Student: The target is a DinB-like domain-containing protein from Paenibacillus, and the binder is a nanobody.

Target sequence: MVQTTISGLQSLLKEVPAAFISISPEEVAAPRPGGKWSKLQLLGHLCDSAVNNLSRFIKVQYEPQPLRLALYDQNEWMAAQQHGSATQEEVLALWVSLNQAILRVISGLTSDQLRLLFLKESGETVTLQWLIEDYLEHMKHHLGQIFPDDSRTI

Starting nanobody: DVQLVESGGGLVQPGGSLRLSCAASGFMLNIFFMGWFRQAPGKEREFIGAIIPDIDLPFYAVSVKGRFTISRDNSKNTLYLQMNSLRPEDTAVYYCAAVQLLPGGGGSRRYWGQGTLVTVSS

Predicted complex (target, then binder):
């Protein structure tokens, strides 16, 4: 449950750095086929996901329930952050630091806090526990795009 | 500017050990990545291992995990690479690298040393 998500995040923080830095600067910055985000931009997007979800995980603890789940525009964030212009070391260091902060926050949550509610735009309510699990699943999705042929490393 | 000087390379037999040093000097503020790379003749430069100093997090390429260890001496601004159980395929020029975050949001800059040769041969 949430402990499984904590363990999954810890494992990725241990394994992703070496795998990502091992990608050449040319490959990491190259657009993927079809003009899709580069691997550098994908990790940058995971930083944007981390910033927005860290905010959600904290705000739900003190704002009125259910907390309206604020969406963010990933393309506007990519443009403003200019992730494609950063070094892979810079984006990696940010990703690590943000996820260490997320681990501290989610490791301190009580069972009652994990049941706190968000309201999605669909009208559906979801728990904080669900959103934390979804955060890791979203991360795994994009890591699969960064490391498509290397399932044994991640 | 940051200057990096590697030392400690040499000739060693298979199974042996070496300890490389990377002495860093110059304008040292906001170094957020320090690491080792190597380049064998006719091959591309390969990542070996690095540390993110602010969070003291070392990490290694799969090819060297368990055999090589990174450490540092903060008082001397020196990064070390302890290489154990050396193999002929570890023969390469070993480079130190650092990445510095420039003040005032000016981006980042990567620096390289000149390299030190490690030869593993019977």
């Amino acid at each position: 449950m949430v402990q499984t998500t904590i363990s999954g995040l810890q494992s990725l923080l241990k394994e992703v750095p070496a795998a990502f830095i091992s990608i050449s600067p040319e490959e990491v910055a190259a657009p993927r086929p079809g003009g899709k985000w580069s691997k550098l931009q994908l990790l940058g997007h995971l930083c944007d996901s981390a910033v927005n979800n860290l905010s959600r995980f904290i705000k739900v603890q003190y704002e009125p329930q259910p907390l309206r789940l604020a969406l963010y525009d990933q393309n506007e964030w990519m443009a403003a952050q200019q992730h494609g212009s950063a070094t892979q070391e810079e984006v990696l260091a940010l990703w690590v630091s943000l996820n260490q902060a997320i681990l501290r926050v989610i490791s301190g949550l009580t069972s009652d806090q994990l049941r706190l509610l968000f309201l999605k735009e669909s009208g559906e309510t979801v728990t904080l526990q669900w959103l934390i699990e979804d955060y890791l699943e979203h991360m795994k999705h994009h890591l699969g795009q960064i490391f498509p042929d290397d399932s044994r490393t991640i | 500017d940051v200057q990096l000087v590697e030392s400690g390379g040499g000739l060693v037999q298979p199974g042996g050990s070496l300890r490389l040093s990377c002495a860093a000097s110059g304008f040292m503020l906001n170094i957020f990545f320090m690491g080792w790379f190597r380049q064998a003749p006719g091959k591309e430069r390969e990542f070996i291992g690095a540390i993110i100093p602010d969070i003291d997090l070392p990490f290694y390429a799969v090819s060297v995990k368990g055999r090589f260890t990174i450490s540092r001496d903060n008082s001397k601004n020196t990064l070390y690479l302890q290489m154990n159980s050396l193999r002929p395929e570890d023969t390469a020029v070993y480079y130190c690298a650092a990445v510095q975050l420039l003040p005032g949001g000016g981006g980042s800059r990567r620096y390289w040393g000149q390299g030190t040769l490690v030869t593993v041969s019977s």

What does the site look like?

Tutor: It is mostly helical. Numbering each chain sequentially, it includes the target's nonpolar P17, A18, I21, A93 and V96, polar T87 and Q100, and acidic E89 and E90. All structures and outcomes here come from computation, not measurement.

Student: The starting design is our incumbent, the best so far. Its I52, in CDR2, rests against target V96. What does I52N do?

Tutor: That mutant is predicted to bind far worse, and it has no reliable pose. Asparagine's polar amide is probably a poor partner for a valine.

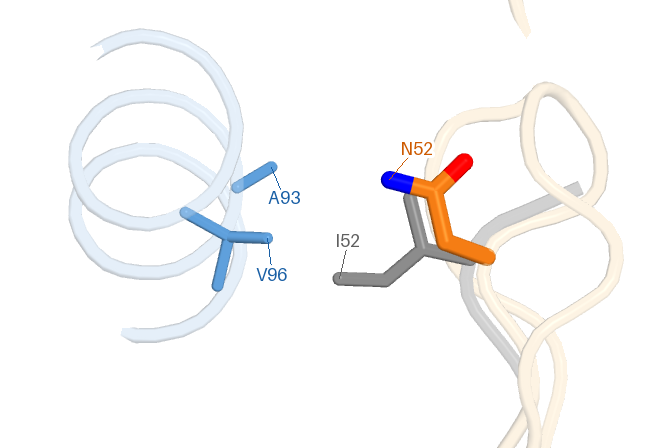
I52N laid onto the earlier design's pose near target A93 and V96, with the old side chain gray, the new one orange and target residues blue. In every panel, a dashed line is a polar contact in that particular model; some don't hold up in repeat predictions, and the text doesn't count them.

Student: R110, in CDR3, forms a salt bridge with target E89. What about R110S?

Tutor: The calculation strongly disfavors it and cannot place the nanobody with confidence. Serine likely has too little reach to engage the glutamate, and no charge to attract it.

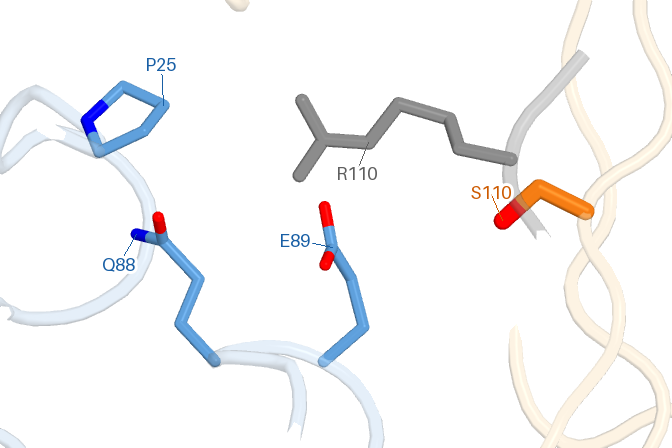
R110S with target P25, Q88 and E89.

Student: M34, in CDR1, has no steady contact with the target. How does M34I fare?

Tutor: It is expected to be a much stronger binder and becomes the incumbent. I34 makes no steady contact either, so contacts don't explain the gain. This position usually faces the nanobody's core, where a branched side chain might help position the neighboring F32 and F33, which do touch the target.

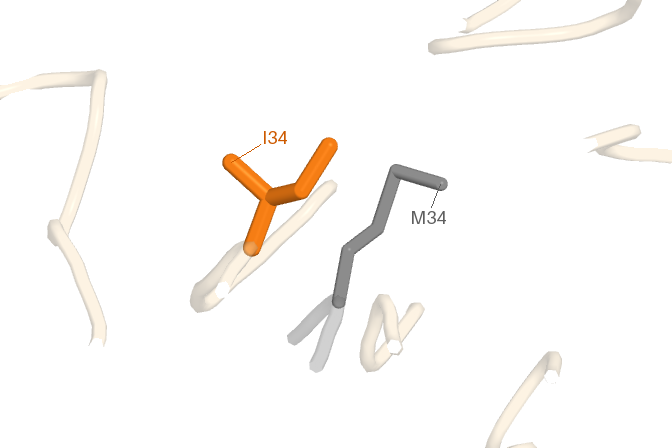
M34I, with no target residue close enough to draw.

Student: With I34 carried forward, what about G104L? That CDR3 glycine has no regular target partner.

Tutor: This is a far poorer predicted binder. Leucine finds no partner either, leaving the cause unclear. Perhaps the loop needs glycine's backbone freedom.

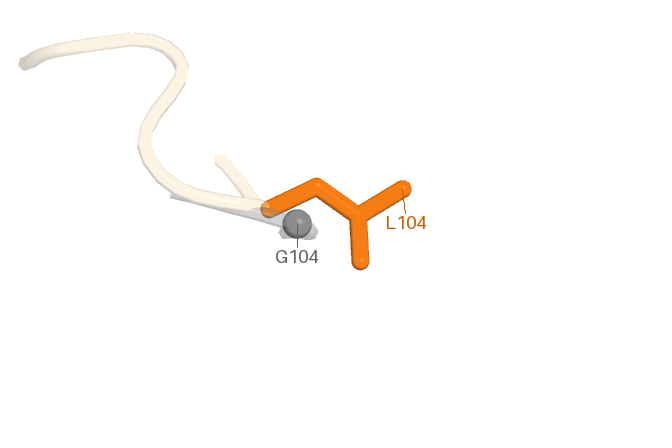
G104L, with no target residue in drawing range.

Student: G107, also in CDR3, hydrogen-bonds through its backbone to target E90. What happens with G107K?

Tutor: By the model, it is much less likely to bind, and no dependable pose emerges. Lysine might seem to suit a glutamate, but adding a side chain may distort the turn that presents the backbone.

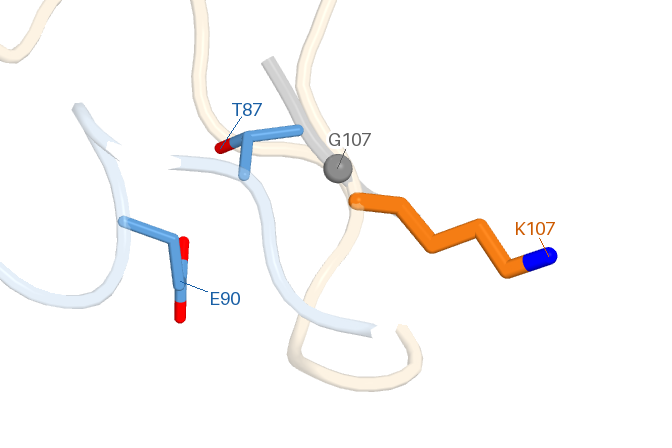
G107K beside target T87 and E90.

Student: And G107I, at that same backbone contact with target E90?

Tutor: It is heavily disfavored by the calculation, with its placement uncertain. Since charged and nonpolar replacements both suffer, losing glycine is plausibly the shared problem.

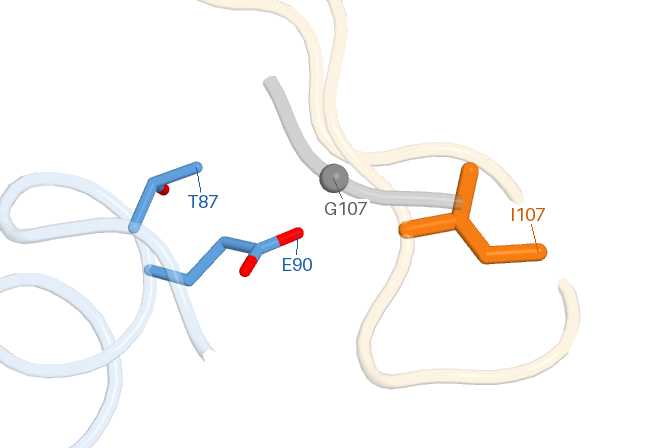
G107I beside target T87 and E90.

Student: In the incumbent, CDR3's S108 hydrogen-bonds to target T87 and E89. What does S108Q give?

Tutor: A much weaker binder is expected, and the model settles on no trustworthy pose. Glutamine can also form hydrogen bonds, but it probably overshoots partners that serine's short hydroxyl meets neatly.

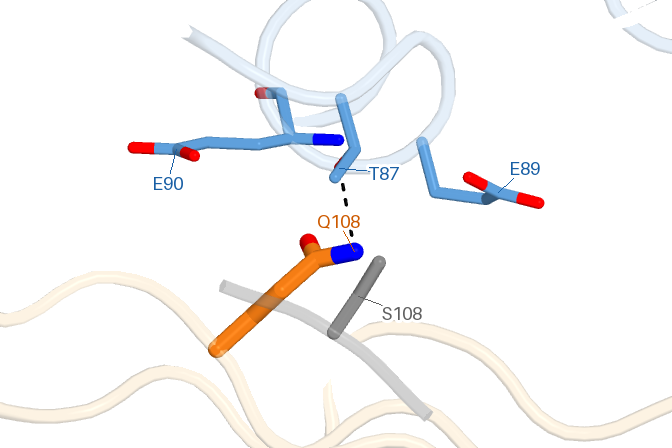
S108Q with target T87, E89 and E90.

Student: M28, in CDR1, makes no lasting target contact. How about M28F?

Tutor: It is predicted to bind about as well, so the incumbent keeps M28. The ring gains no lasting contact, which may be why the swap matters little.

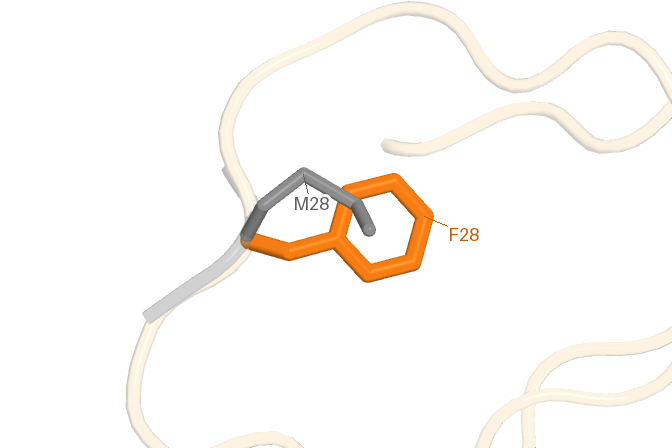
M28F, with no target residue near enough to show.

Student: CDR3's L101 lies against target E89 and E90. What follows from L101V?

Tutor: Predicted binding is far worse. Valine still touches both glutamates, so the contacts alone don't account for it. The shorter branch may fill the space less snugly.

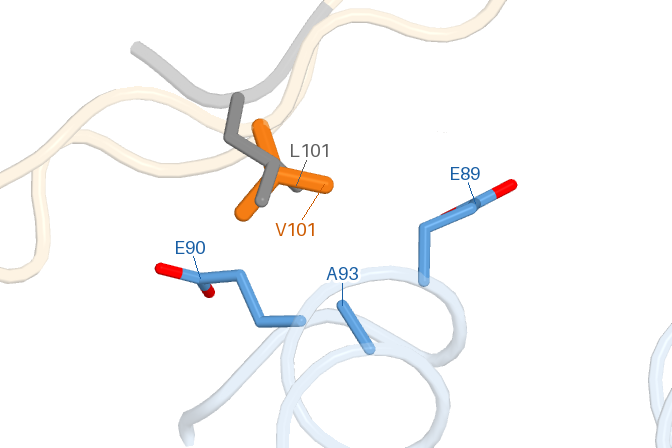
L101V with target E89, E90 and A93.

Student: L57, in CDR2, only grazes target L13 and K14. What about L57Q?

Tutor: The calculation disfavors it by a wide margin. Q57 leans on target K14, and the backbone of binder D54 gains a hydrogen bond to target Q100, while binder I55 replaces I52 against target V96. This suggests that CDR2 shifts into a poorer overall fit despite its new contacts.

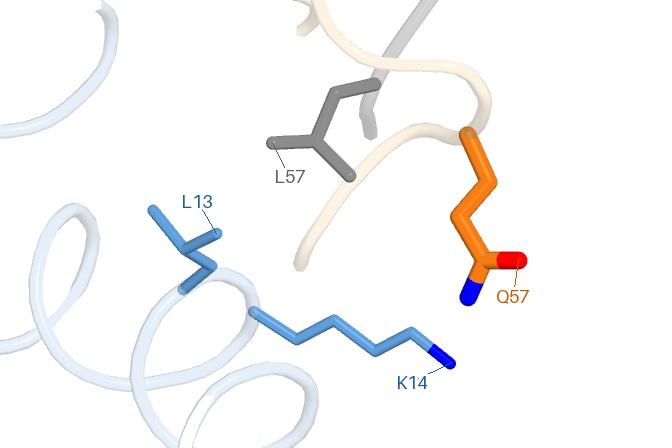
L57Q near target L13 and K14.

Student: Back to binder R110 and its salt bridge with target E89. How does R110Y do?

Tutor: It is predicted to bind better, and Y110 joins I34 in the incumbent. Tyrosine both hydrogen-bonds to E89 and lies against it. A hydroxyl for the carboxylate and a ring for the glutamate's carbons apparently outweigh the lost charge.

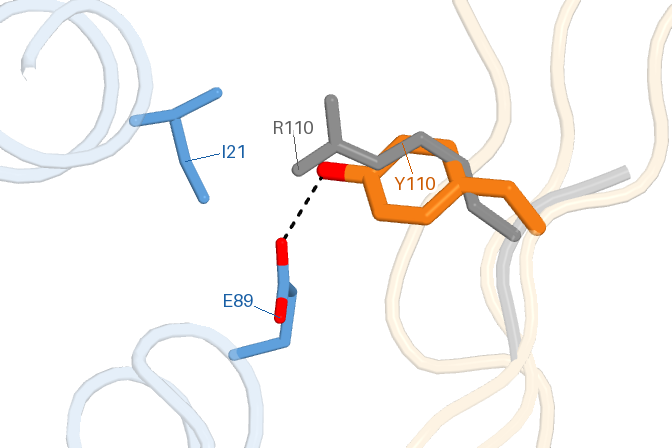
R110Y with target I21 and E89.

Student: In this incumbent, L101 still sits against target E89 and E90. What does L101Y do?

Tutor: That mutant is far less likely to bind, by the model, and lacks a convincing pose. The ring may be too bulky. Together with valine, it suggests a space suited to leucine's size and shape.

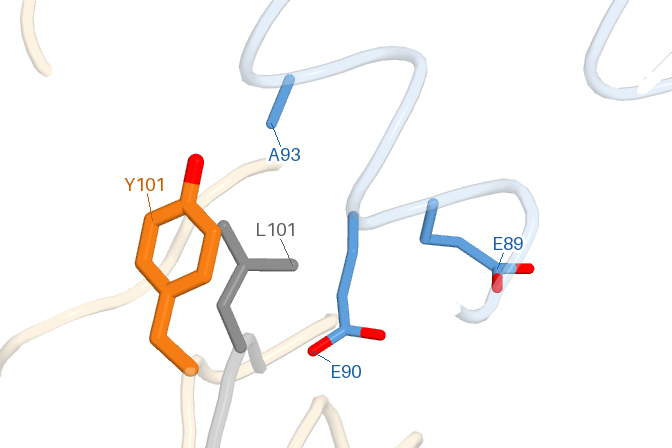
L101Y with target E89, E90 and A93.

Student: Binder Y110 touches and hydrogen-bonds to target E89. What about Y110F?

Tutor: It is expected to be a far weaker binder. F110 keeps no steady target contact. Only the hydroxyl is removed, so its hydrogen bond probably holds the ring against the glutamate.

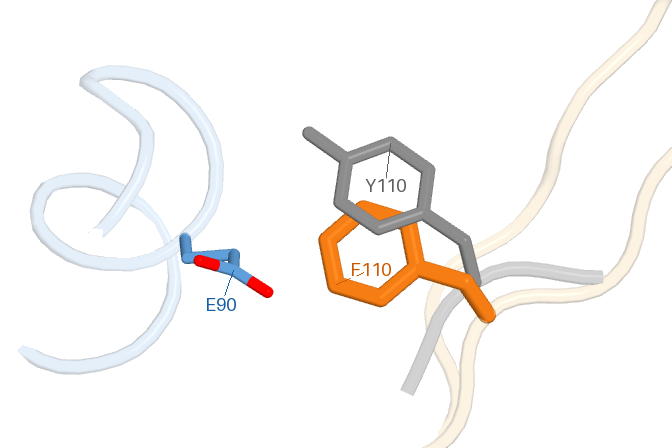
Y110F near target E90, with the old binder laid onto the new pose.

Student: CDR2's F59 covers target P17 and A18. How does F59Y turn out?

Tutor: It is a much poorer predicted binder. Y59 hydrogen-bonds to the backbone of target L13 and meets K14 and P17, leaving A18. Binder L57 gains contact with target K14, while binder F32 loses target E89. Satisfying the hydroxyl may pull the nanobody out of a better seating.

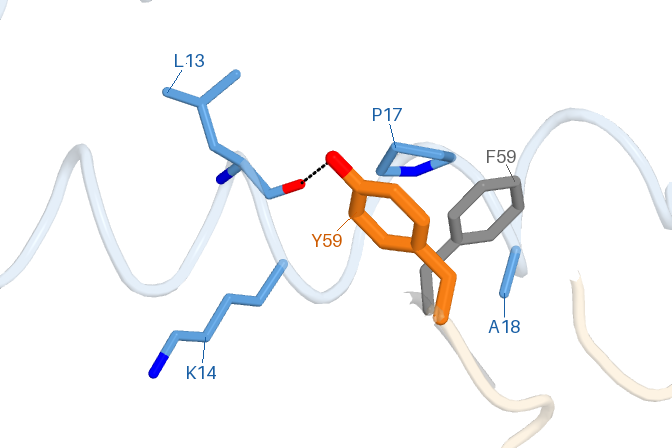
F59Y with target L13, K14, P17 and A18.

Student: Binder G107 retains its backbone bond to target E90. What happens with G107R?

Tutor: It is predicted to bind worse. R107 only brushes target T87 and E90; binder G106 takes over the backbone bond, and S108 settles against target T87. The loop seems to adjust without fully making up for glycine. The drop is smaller than with lysine or isoleucine, though the incumbent differs too.

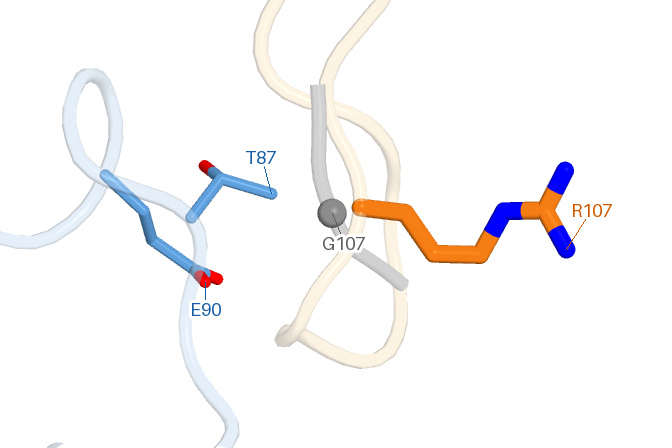
G107R beside target T87 and E90.

Student: V99, in CDR3, nestles against target E89. And V99H?

Tutor: The calculation sharply disfavors this mutation and leaves the pose unresolved. A larger, polar ring probably fits badly where compact valine sits.

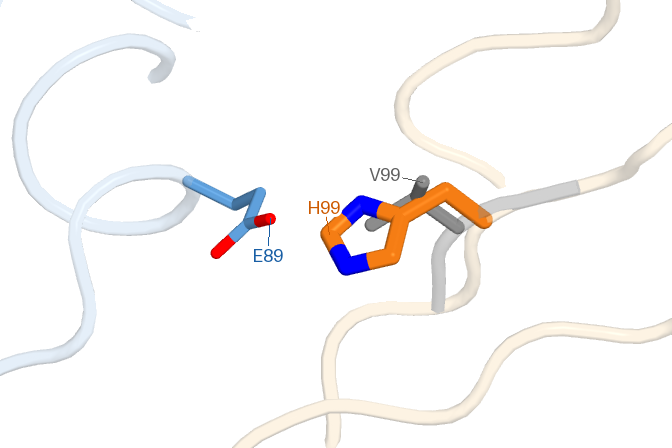
V99H beside target E89.

Student: The binder's own Q100, in CDR3, has no stable target contact. What does Q100E change?

Tutor: Predicted binding is essentially unchanged, and the incumbent stays. E100 has no stable contact either, so its charge presumably stays clear of the target's glutamates.

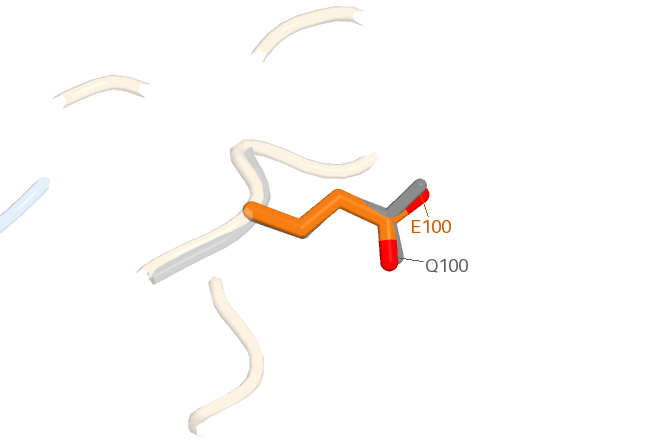
Binder Q100E, with no target residue close enough to draw.

Student: Which design is best overall?

Tutor: The one carrying M34I and R110Y. It is predicted to bind far better than the start, with a confidently modelled interface.

Its sequence: DVQLVESGGGLVQPGGSLRLSCAASGFMLNIFFIGWFRQAPGKEREFIGAIIPDIDLPFYAVSVKGRFTISRDNSKNTLYLQMNSLRPEDTAVYYCAAVQLLPGGGGSRYYWGQGTLVTVSS

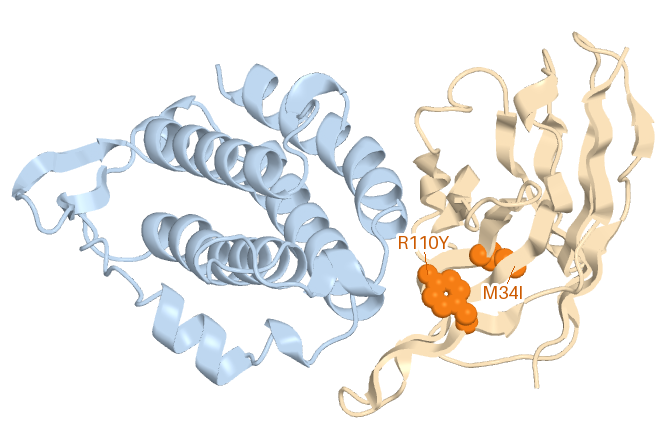
The whole final complex, with the target pale blue, the binder pale orange and the side chains from M34I and R110Y as orange spheres.

Student: So what does this target want from a binder?

Tutor: The predictions favor surrounding target E89 with closely fitting, uncharged side chains. Binder F32, V99 and L101 supply nonpolar contact, while S108 and Y110 offer hydroxyls, with S108 also bonding to target T87. Glycine is preferred at binder position 107, where the backbone meets target E90.

The target's nonpolar surface is matched by phenylalanines: binder F33 on I21, F47 on A18 and I21, F59 on P17 and A18, and F32 on L92 and A93. Binder I55 rests on target Q100. Of these, only F59 is probed by a mutation. The model also prefers isoleucine to methionine at binder position 34, apparently for an indirect reason.

Student: And what should a designer avoid?

Tutor: The predictions go against amides at binder positions 52 and 57, replacing G104 or G107, resizing V99, L101 or S108, removing the hydroxyl of Y110, and adding one to F59. They favor preserving the existing fit over adding a hydrogen bond or a complementary charge that disturbs it.